A binder for this site on the uncharacterized protein ycf53 of Cyanidium caldarium has to cover aromatic and aliphatic side chains while accommodating the lysines and arginine that lie among them. Most of the site is formed by loops, which also present backbone groups for hydrogen bonding.

Target sequence: MNRIRFISLILNLDSCDSNIQEYSRLAYVHDLNKLMDENFVSLLLIILKLAKNSKRLQPTYHNVYLFNLLKSYALSEIDGYVLGHFSRGFVNTLMHYKNAQYETLESLLSANNFFEANKFTQQILLELAGEQSKQRNWMYFTDVHSINHQSVSDLNHLWELYSQGNFGFSIQKRIWISVNKNWKKFWKKIGWINSNSKWLKYPGEFMWAVNAPPGHLPLFNQLRGVYVLEFIFDYYL

Starting antibody Fv, comprising VH and VL: VH: QVQLVQSGAEVKKPGASVKVSCETSGYTFTSYAISWVRQAPGHGLEWMGWISAYNGDTNYAQKLQGRVTMTTDTSTSTAYMELRSLRSDDTAVYYCARDEWFGEDAFDIWGQGTLVTVSS VL: DIQMTQSPSSVSASVGDRVTITCRASQGISSWLAWFQHKPGKAPKLLIYAASSLQSGVPSRFSGSGSGTDFTLTISSLQPEDFATYYCQQDNRYPLTFGQGTRLEIK

Co-folded model of the target and the binder:
């Protein structure tokens, strides 16, 4: 790894396959750490500022990961830059998400707090579905029709980006289609039921880390029926 | 208000069966599970299993597999637990409790308990 | 199966006392532990879930702590209505299992 390649990845100028990058994440961190010094960090900050101001920068699996790595260096220059230019979060800033709750969701996902990110996702969906769903604390099947299409897309985008393409409703939909929309095969494949087709114990038997089965998160309660999740797959993604 | 009201006490002989009912009110029955928990005299609480009121899915404690059947009747919002081939050590107070598969605060509401006595 | 061991098995205390009950799991359960209060002739009542989260309607004198294998329920200032048997319950994996109970008696 050299400094030119690093700049290309963070600016999304490299055509690297994101599925391959998921596989080599730890090796990636070791390679990148040996490139960092004060001069290179200062150069990256200037490049990111220019790219953001030109509106050419789009969030990707690579640059989300690399931006979090840059933040982890805990240098006062990086902290000042983050506060000045990415105060709402990297993805929120670049995509101009309007729902302020997505700032909190991004913060949880960027910290790898998938348990709290999952809980917060459920709250966002209930609020989007309307007052009755919020008061009830679960979504009745017709309430899903009230959800704004773009809000689901934005929520899914955050999950995809901060899981390196392992999580999100879109990943779940892809798997669901791959098993010919068979719900029991789908639940097994994403790790919601065990080999005996019994539901896992929430929260302790679920996996709250990026190494979980593809599509494992976010969770969606299937013991109230499949209609809401099916509707999201068919009409919002 | 949420309530779980159980059937009355029963006295059974070894080898018989018992079916305890748990009638629910004050919430949407089909949106939750019902867990069954028992307490033998002088002993602690023992989880027996749960049933989903939506689709009838069950998960039974391995110890009771083959002897227990849990069912629901959505028209009366009632859950049932049947325990077969009764032994004297099945003497216990049997509780139903509302369960949430997706909740951290499961067993938030309990029935009043049903004493089942197994004696010759 | 995960074995849950409570100590002490009984406590004699006076109104106003601070009481501590411990619970140990035979293997790691993260924070997935609940505490229940059980009075004779009554249904059990949920006090604490997820090791430290206070159930709605439960007085703030009750608190829970711990993670992994060692957990504690604390009653900061004992009230007359708190004399009961207390159970911990692991909420980590099936089958769900309870501690043997701790009986809190008036001194």
């Amino acid at each position: 790894m050299n400094r030119i390649r690093f700049i290309s990845l963070i600016l999304n100028l490299d055509s690297c396959d994101s599925n391959i990058q998921e596989y080599s994440r730890l090796a990636y961190v070791h390679d990148l750490n040996k490139l960092m010094d004060e001069n290179f960090v200062s150069l990256l900050l200037i490049i990111l500022k220019l790219a953001k101001n030109s509106k050419r920068l789009q969030p990707t699996y690579h640059n989300v990961y690399l931006f979090n790595l840059l933040k982890s260096y805990a240098l006062s220059e990086i902290d000042g830059y983050v506060l000045g230019h990415f105060s709402r979060g990297f993805v929120n800033t670049l995509m101009h998400y309007k729902n302020a709750q997505y700032e909190t969701l991004e913060s949880l996902l960027s910290a790898n707090n998938f348990f709290e990110a999952n809980k917060f996702t459920q709250q966002i969906l209930l609020e989007l579905a309307g007052e009755q769903s919020k008061q009830r604390n679960w979504m009745y099947f017709t309430d899903v029709h009230s959800i704004n299409h773009q809000s689901v897309s934005d929520l899914n985008h955050l999950w995809e980006l901060y899981s390196q393409g392992n999580f999100g409703f879109s990943i779940q939909k892809r798997i669901w289609i791959s098993v010919n929309k068979n719900w029991k095969k789908f639940w097994k494949k994403i790790g919601w039921i065990n080999s005996n087709s019994k539901w896992l114990k929430y929260p302790g038997e679920f996996m709250w880390a990026v190494n979980a089965p593809p599509g494992h998160l976010p969770l969606f309660n299937q013991l109230r029926g499949v209609y809401v999740l099916e509707f999201i797959f068919d009409y919002y993604l | 208000q949420v309530q779980l009201v159980q059937s009355g006490a029963e006295v059974k002989k070894p080898g018989a069966s018992v079916k305890v009912s748990c009638e629910t009110s004050g919430y949407t029955f089909t949106s939750y599970a019902i867990s069954w928990v028992r307490q033998a005299p002088g002993h602690g609480l023992e989880w027996m299993g749960w049933i989903s009121a939506y689709n009838g899915d069950t998960n039974y404690a391995q110890k009771l597999q083959g002897r227990v059947t849990m069912t629901t009747d959505t028209s009366t919002s009632t859950a049932y637990m049947e325990l077969r081939s009764l032994r004297s050590d099945d003497t216990a107070v049997y509780y139903c409790a509302r369960d949430e598969w997706f909740g951290e605060d499961a067993f938030d509401i309990w029935g009043q308990g049903t004493l089942v006595t197994v004696s010759s | 199966d995960i074995q849950m061991t409570q100590s002490p098995s009984s406590v004699s205390a006076s109104v106003g006392d601070r009481v501590t009950i411990t619970c140990r799991a035979s293997q790691g359960i993260s924070s997935w532990l609940a505490w229940f209060q059980h009075k004779p002739g009554k249904a059990p009542k949920l006090l604490i879930y997820a090791a430290s989260s206070l159930q709605s309607g439960v007085p703030s004198r009750f608190s829970g702590s711990g993670s992994g294998t060692d957990f504690t329920l604390t009653i900061s200032s004992l009230q007359p209505e708190d004399f009961a048997t207390y159970y911990c319950q692991q909420d980590n994996r099936y089958p769900l299992t309870f501690g043997q109970g701790t009986r809190l008696e008036i001194k």

All structures and binding outcomes described here come from computation, and none has been measured. Numbering is sequential along each chain. Binder residues are marked VH or VL, and unmarked residues belong to the target. Each variant is made from, and compared with, the working design, meaning the best design so far.

The predicted consequence of VH A33G+S35H for complex formation is a large loss. Neither CDR-H1 position makes a steady target contact beforehand, and the variant cannot be placed on the target with confidence. An indirect disturbance of the binding loops is plausible, but this variant does not separate the two replacements. The starting sequence remains the working design.

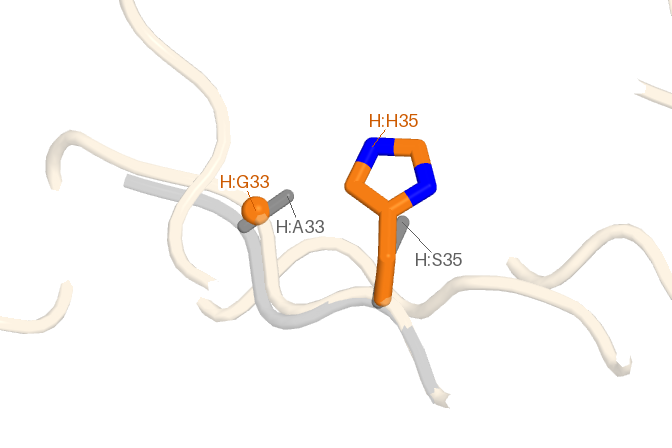
VH A33G+S35H with the old binder laid onto the new pose, old side chains gray and new ones orange; target residues, blue in close-ups, are too distant to be drawn here. Here and below, any dashes link polar atoms that lie close in one sampled model; only those that persist from model to model count as bonds in the text.

The variant combining VH A33G with VL S30R+S31N shows a slight loss of predicted affinity. In CDR-L1, the longer VL R30 just reaches W208, where serine had no steady contact. The other two positions stay out of contact, and VH D57 gains packing against W199. These contacts do not explain the loss, and the variant is dropped.

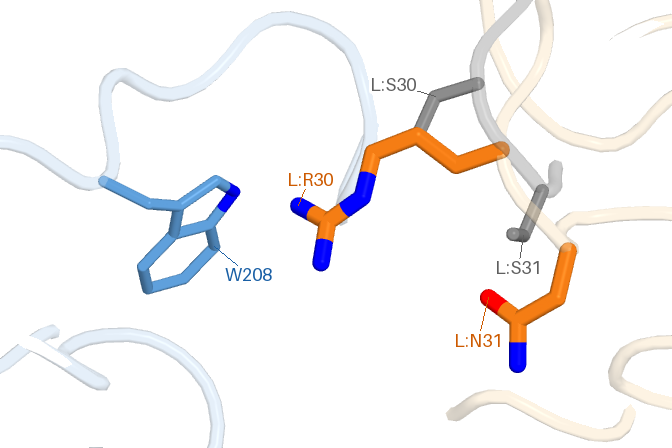
VL S30R+S31N beside target W208.

For binding to the target, VH F102L+D105N+A106D is predicted to be beneficial. All three replacements lie in CDR-H3. VH L102 keeps the phenylalanine's contacts with Y202, L219, F220 and N221, and exchanges Q122 for F206. VH D106 forms a salt bridge with K201 where alanine had no partner, while VH position 105 stays off the target. Elsewhere, VH S52 comes against L223 and VH W101 against W192. The branched leucine may fit this largely hydrophobic patch better, and the carboxylate may help offset the lysine's charge, but no single replacement can be credited. All three enter the working design.

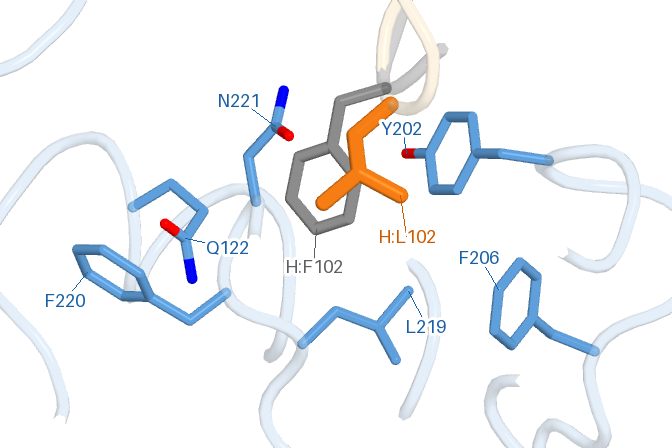
VH F102L among target Q122, Y202, F206, L219, F220 and N221.

VL A50S+D91Y makes no appreciable difference to modelled complex formation. In CDR-L3, VL D91 has a backbone hydrogen bond to K201, whereas the tyrosine lies against K201 and P203. VL position 50, in CDR-L2, has no steady contact in either form, and VH L102 loses touch with F206. The new packing may simply balance what is given up. Neither replacement is kept.

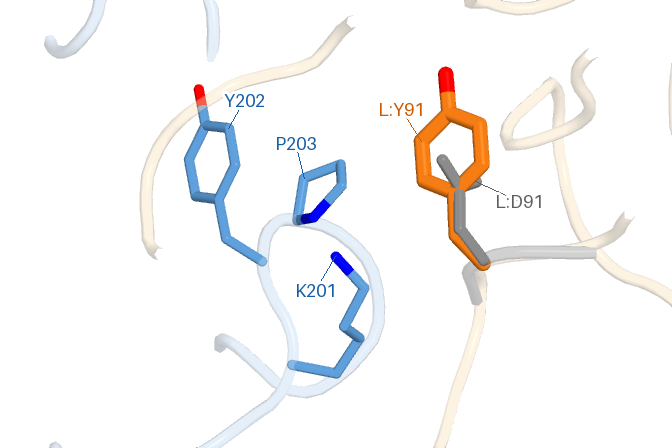
VL D91Y near target K201, Y202 and P203.

Variant VH N55F gives a slight gain in predicted affinity. The asparagine in CDR-H2 only grazes L223, while the phenylalanine packs against both L223 and W187. A nonpolar ring probably suits these hydrophobic neighbors better than a short polar amide does, since it can shield more of their surface from water. VH F55 is carried forward.

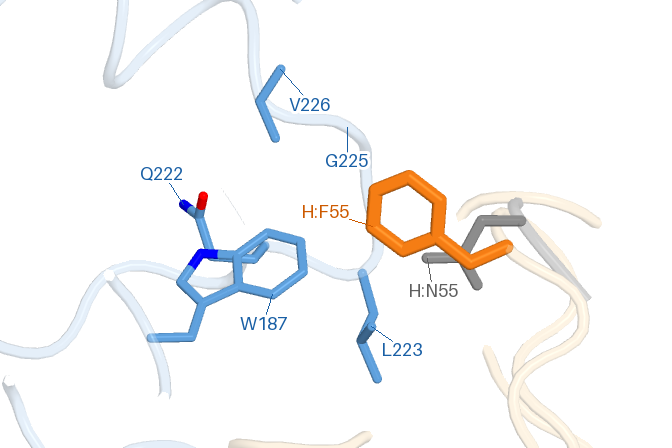
VH N55F with target W187, Q222, L223, G225 and V226.

For target binding, VL A50S+R93K is computed to be inconsequential. VL K93 in CDR-L3 rests against E205 as the arginine does, and VL position 50 remains out of contact. VH E104 gains packing with F115, VL D91 trades its backbone hydrogen bond to K201 for a salt bridge, and VL Y94 loses its backbone bond to E205. These shifts bring no evident net benefit, and the working design stands.

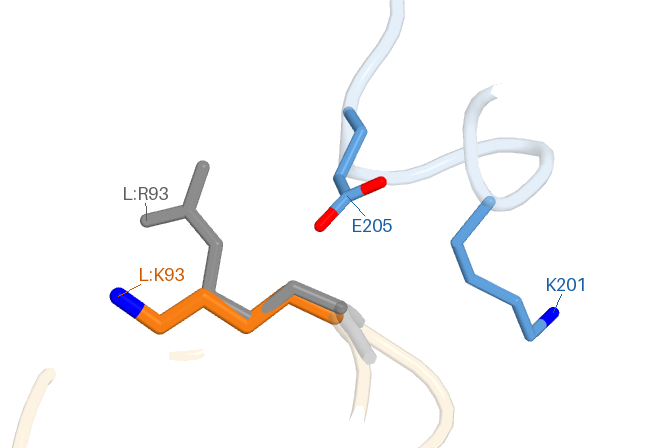
VL R93K beside target K201 and E205.

The modelled effect of VH S31Y on complex formation is negligible. Serine and tyrosine at this CDR-H1 position both contact W138 and R224, and both make a backbone hydrogen bond to R224, an interaction that needs no particular side chain. VH E104 picks up F115 and VL W32 picks up G204, but VH T28 leaves W138. The larger ring appears to add little, and serine is retained.

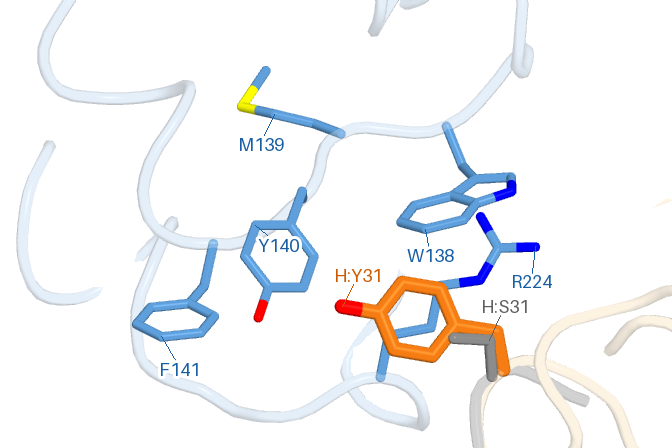
VH S31Y with target W138, M139, Y140, F141 and R224.

The variant carrying VH G103S and VL D91Y+R93K is at parity with the working design in predicted affinity. VH S103, in CDR-H3, brushes Y202 as lightly as the glycine does. VL Y91 again substitutes packing against K201 and P203 for a backbone hydrogen bond, VL K93 keeps the contact with E205, and VH E104 gains F115. An interface that largely preserves or exchanges its contacts is consistent with this result. None of the replacements is adopted.

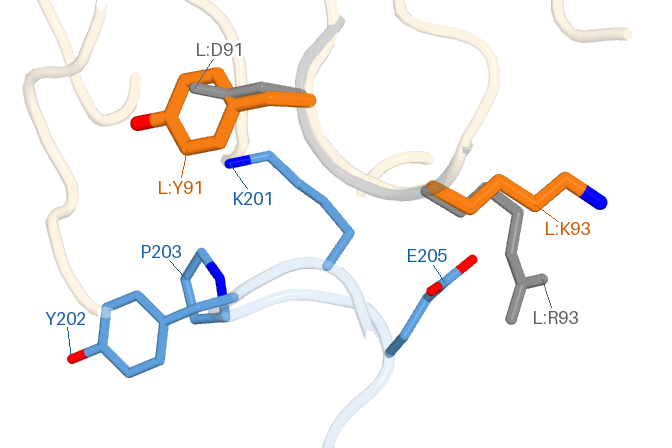
VL D91Y+R93K with target K201, Y202, P203 and E205.

For binding to the target, VL R93K alone is predicted to be neutral. Either residue places a long, positively charged side chain against E205, which probably makes them interchangeable here. VL D91 switches from a backbone hydrogen bond to a salt bridge with K201, and VH T28 loses W138. The arginine stays.

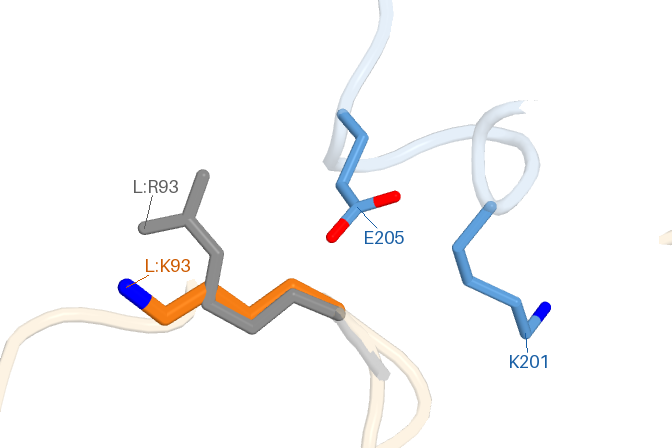
VL R93K with target K201 and E205.

The predicted consequence of VH A33G+G103S for complex formation is a slight gain. Direct contacts hardly change: VH position 33 remains off the target, and VH position 103 still only skims Y202. Nearby, VH W101 gains a backbone hydrogen bond to N221 and gives up packing against W192. Removing one glycine and introducing another alters backbone freedom and may let CDR-H3 settle differently, although neither replacement is isolated. Both join the working design. The tolerance of VH G33 also suggests that the earlier large loss involves VH S35H, alone or in combination.

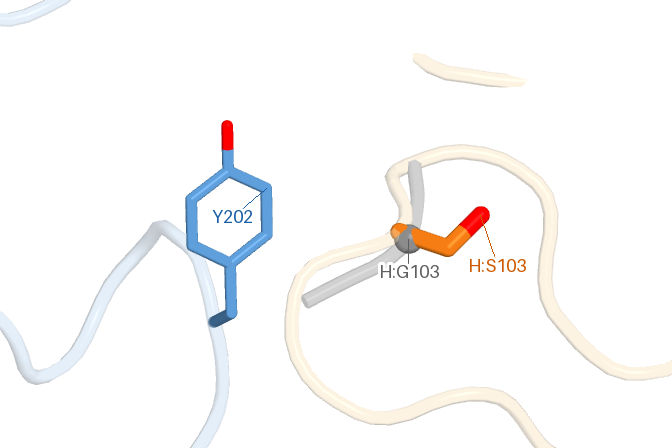
VH G103S beside target Y202.

Variant VH W101F leaves predicted affinity about level. At this CDR-H3 position, phenylalanine retains packing against W199, N221 and L223 and the backbone hydrogen bond to N221. Being smaller and lacking the indole NH, it loses F206 and the hydrogen bond to the L200 backbone. VH W50 also loses W199, and VL D91 and VL Y94 lose their backbone bonds to K201 and E205, respectively. The contacts do not explain why these losses cost so little. Tryptophan is retained.

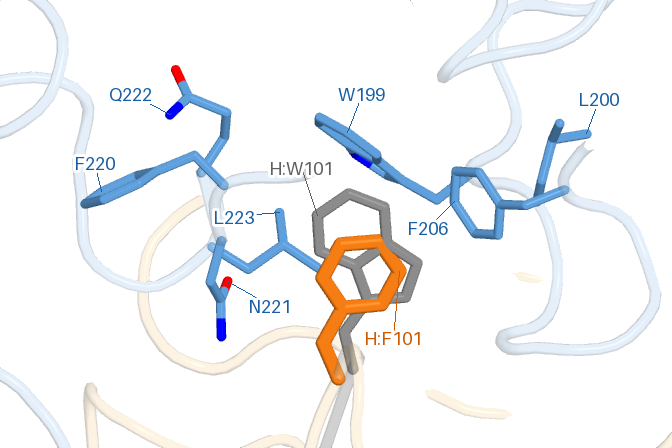
VH W101F among target W199, L200, F206, N221 and L223.

For target binding, VH I109Y together with VL A50K+D91Y is predicted to be slightly harmful. VH position 109, at the end of CDR-H3, has no steady contact before or after. VL Y91 meets P203 in place of the aspartate's backbone bond to K201. VL K50 brings a positive charge close to K119, where alanine made no contact, so repulsion is a plausible cause. The working design is unchanged.

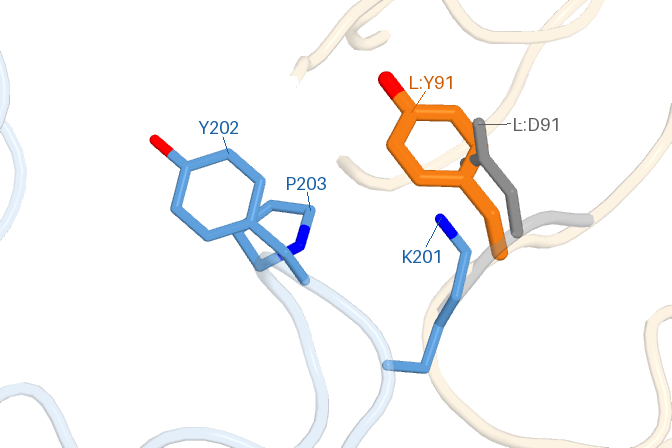
VL D91Y beside target K201, Y202 and P203.

The computed consequence of VH E100Y with VL Y94N for complex formation is a loss. VH E100 in CDR-H3 forms a salt bridge with R224; tyrosine packs against and hydrogen bonds to both N221 and R224, but supplies no countercharge. In CDR-L3, the smaller VL N94 keeps the contact with K201 and the backbone bond to E205. Surrounding contacts shift both ways: gains include a salt bridge from VL D91 to K201, and losses include the backbone bond from VH W101 to N221. The missing charge pair at R224 is a reasonable explanation, though removal of the VL Y94 ring may also matter. Neither replacement is kept.

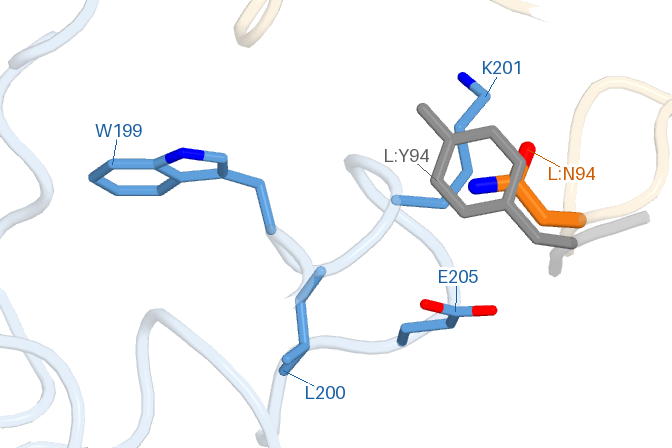
VL Y94N with target W199, L200, K201 and E205.

The variant combining VH I109Y with VL A50S+D91Y shows parity in predicted affinity. VH Y109 and VL S50, like the residues they replace, have no steady contact, and VL Y91 again exchanges the K201 backbone bond for packing against P203. VH W101 regains W192 and loses its backbone bond to N221. This variant differs from the earlier one containing VH I109Y only in having serine instead of lysine at VL position 50, which supports repulsion from K119 as the source of that slight loss. It is not carried forward.

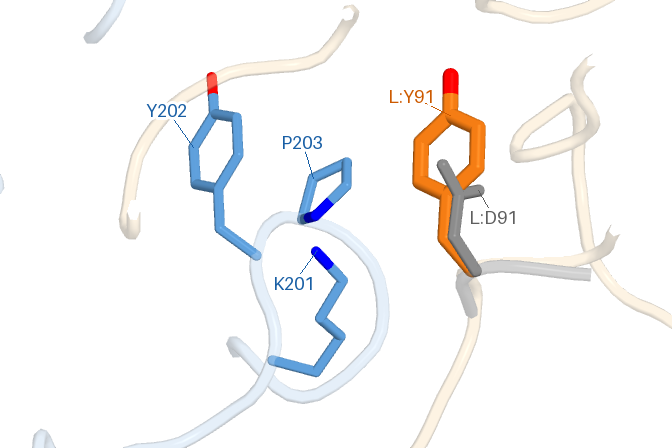
VL D91Y with target K201, Y202 and P203.

The best design overall carries VH A33G+N55F+F102L+G103S+D105N+A106D, with VL unchanged. Its predicted binding is far better than that of the starting Fv, and its interface is modelled with confidence.

Final sequence: VH: QVQLVQSGAEVKKPGASVKVSCETSGYTFTSYGISWVRQAPGHGLEWMGWISAYFGDTNYAQKLQGRVTMTTDTSTSTAYMELRSLRSDDTAVYYCARDEWLSENDFDIWGQGTLVTVSS VL: DIQMTQSPSSVSASVGDRVTITCRASQGISSWLAWFQHKPGKAPKLLIYAASSLQSGVPSRFSGSGSGTDFTLTISSLQPEDFATYYCQQDNRYPLTFGQGTRLEIK

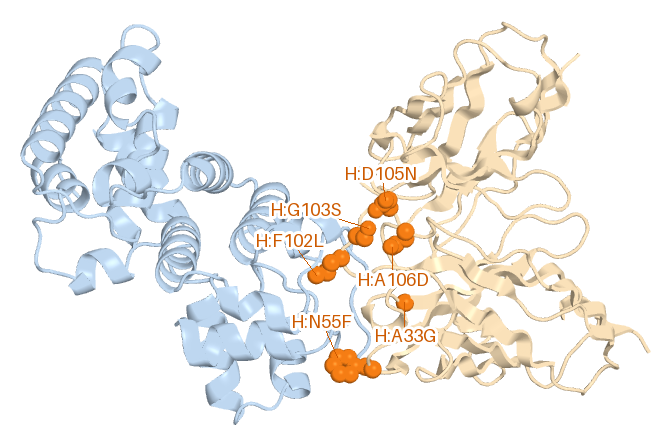
The whole final complex, with the target pale blue, the binder pale orange and side chains that differ from the start as orange spheres.

The predictions favor a hydrophobic center accompanied by acidic partners for the target's basic residues. VH position 101 suits an aromatic ring, tryptophan or phenylalanine, against W199 and L223, while leucine at VH position 102 covers Y202, F206, L219 and F220. In CDR-H2, VH W50, VH Y54 and VH F55 gather around L223, with the phenylalanine extending to W187. Carboxylates at VH positions 100, 104 and 106 pair with R224, K119 and K201, respectively, although their individual contributions are not isolated. VH G33 and VH S103 help slightly as a pair. VL W32 covers F115 and P203, and VL Y94 lies along K201.

Tyrosine at VH position 31 or VL position 91, and lysine at VL position 93, are tolerated without predicted benefit. The predictions argue against a positive charge at VL position 50 near K119, against giving up VH E100 and VL Y94 together, and most strongly against histidine at VH position 35 alongside VH G33.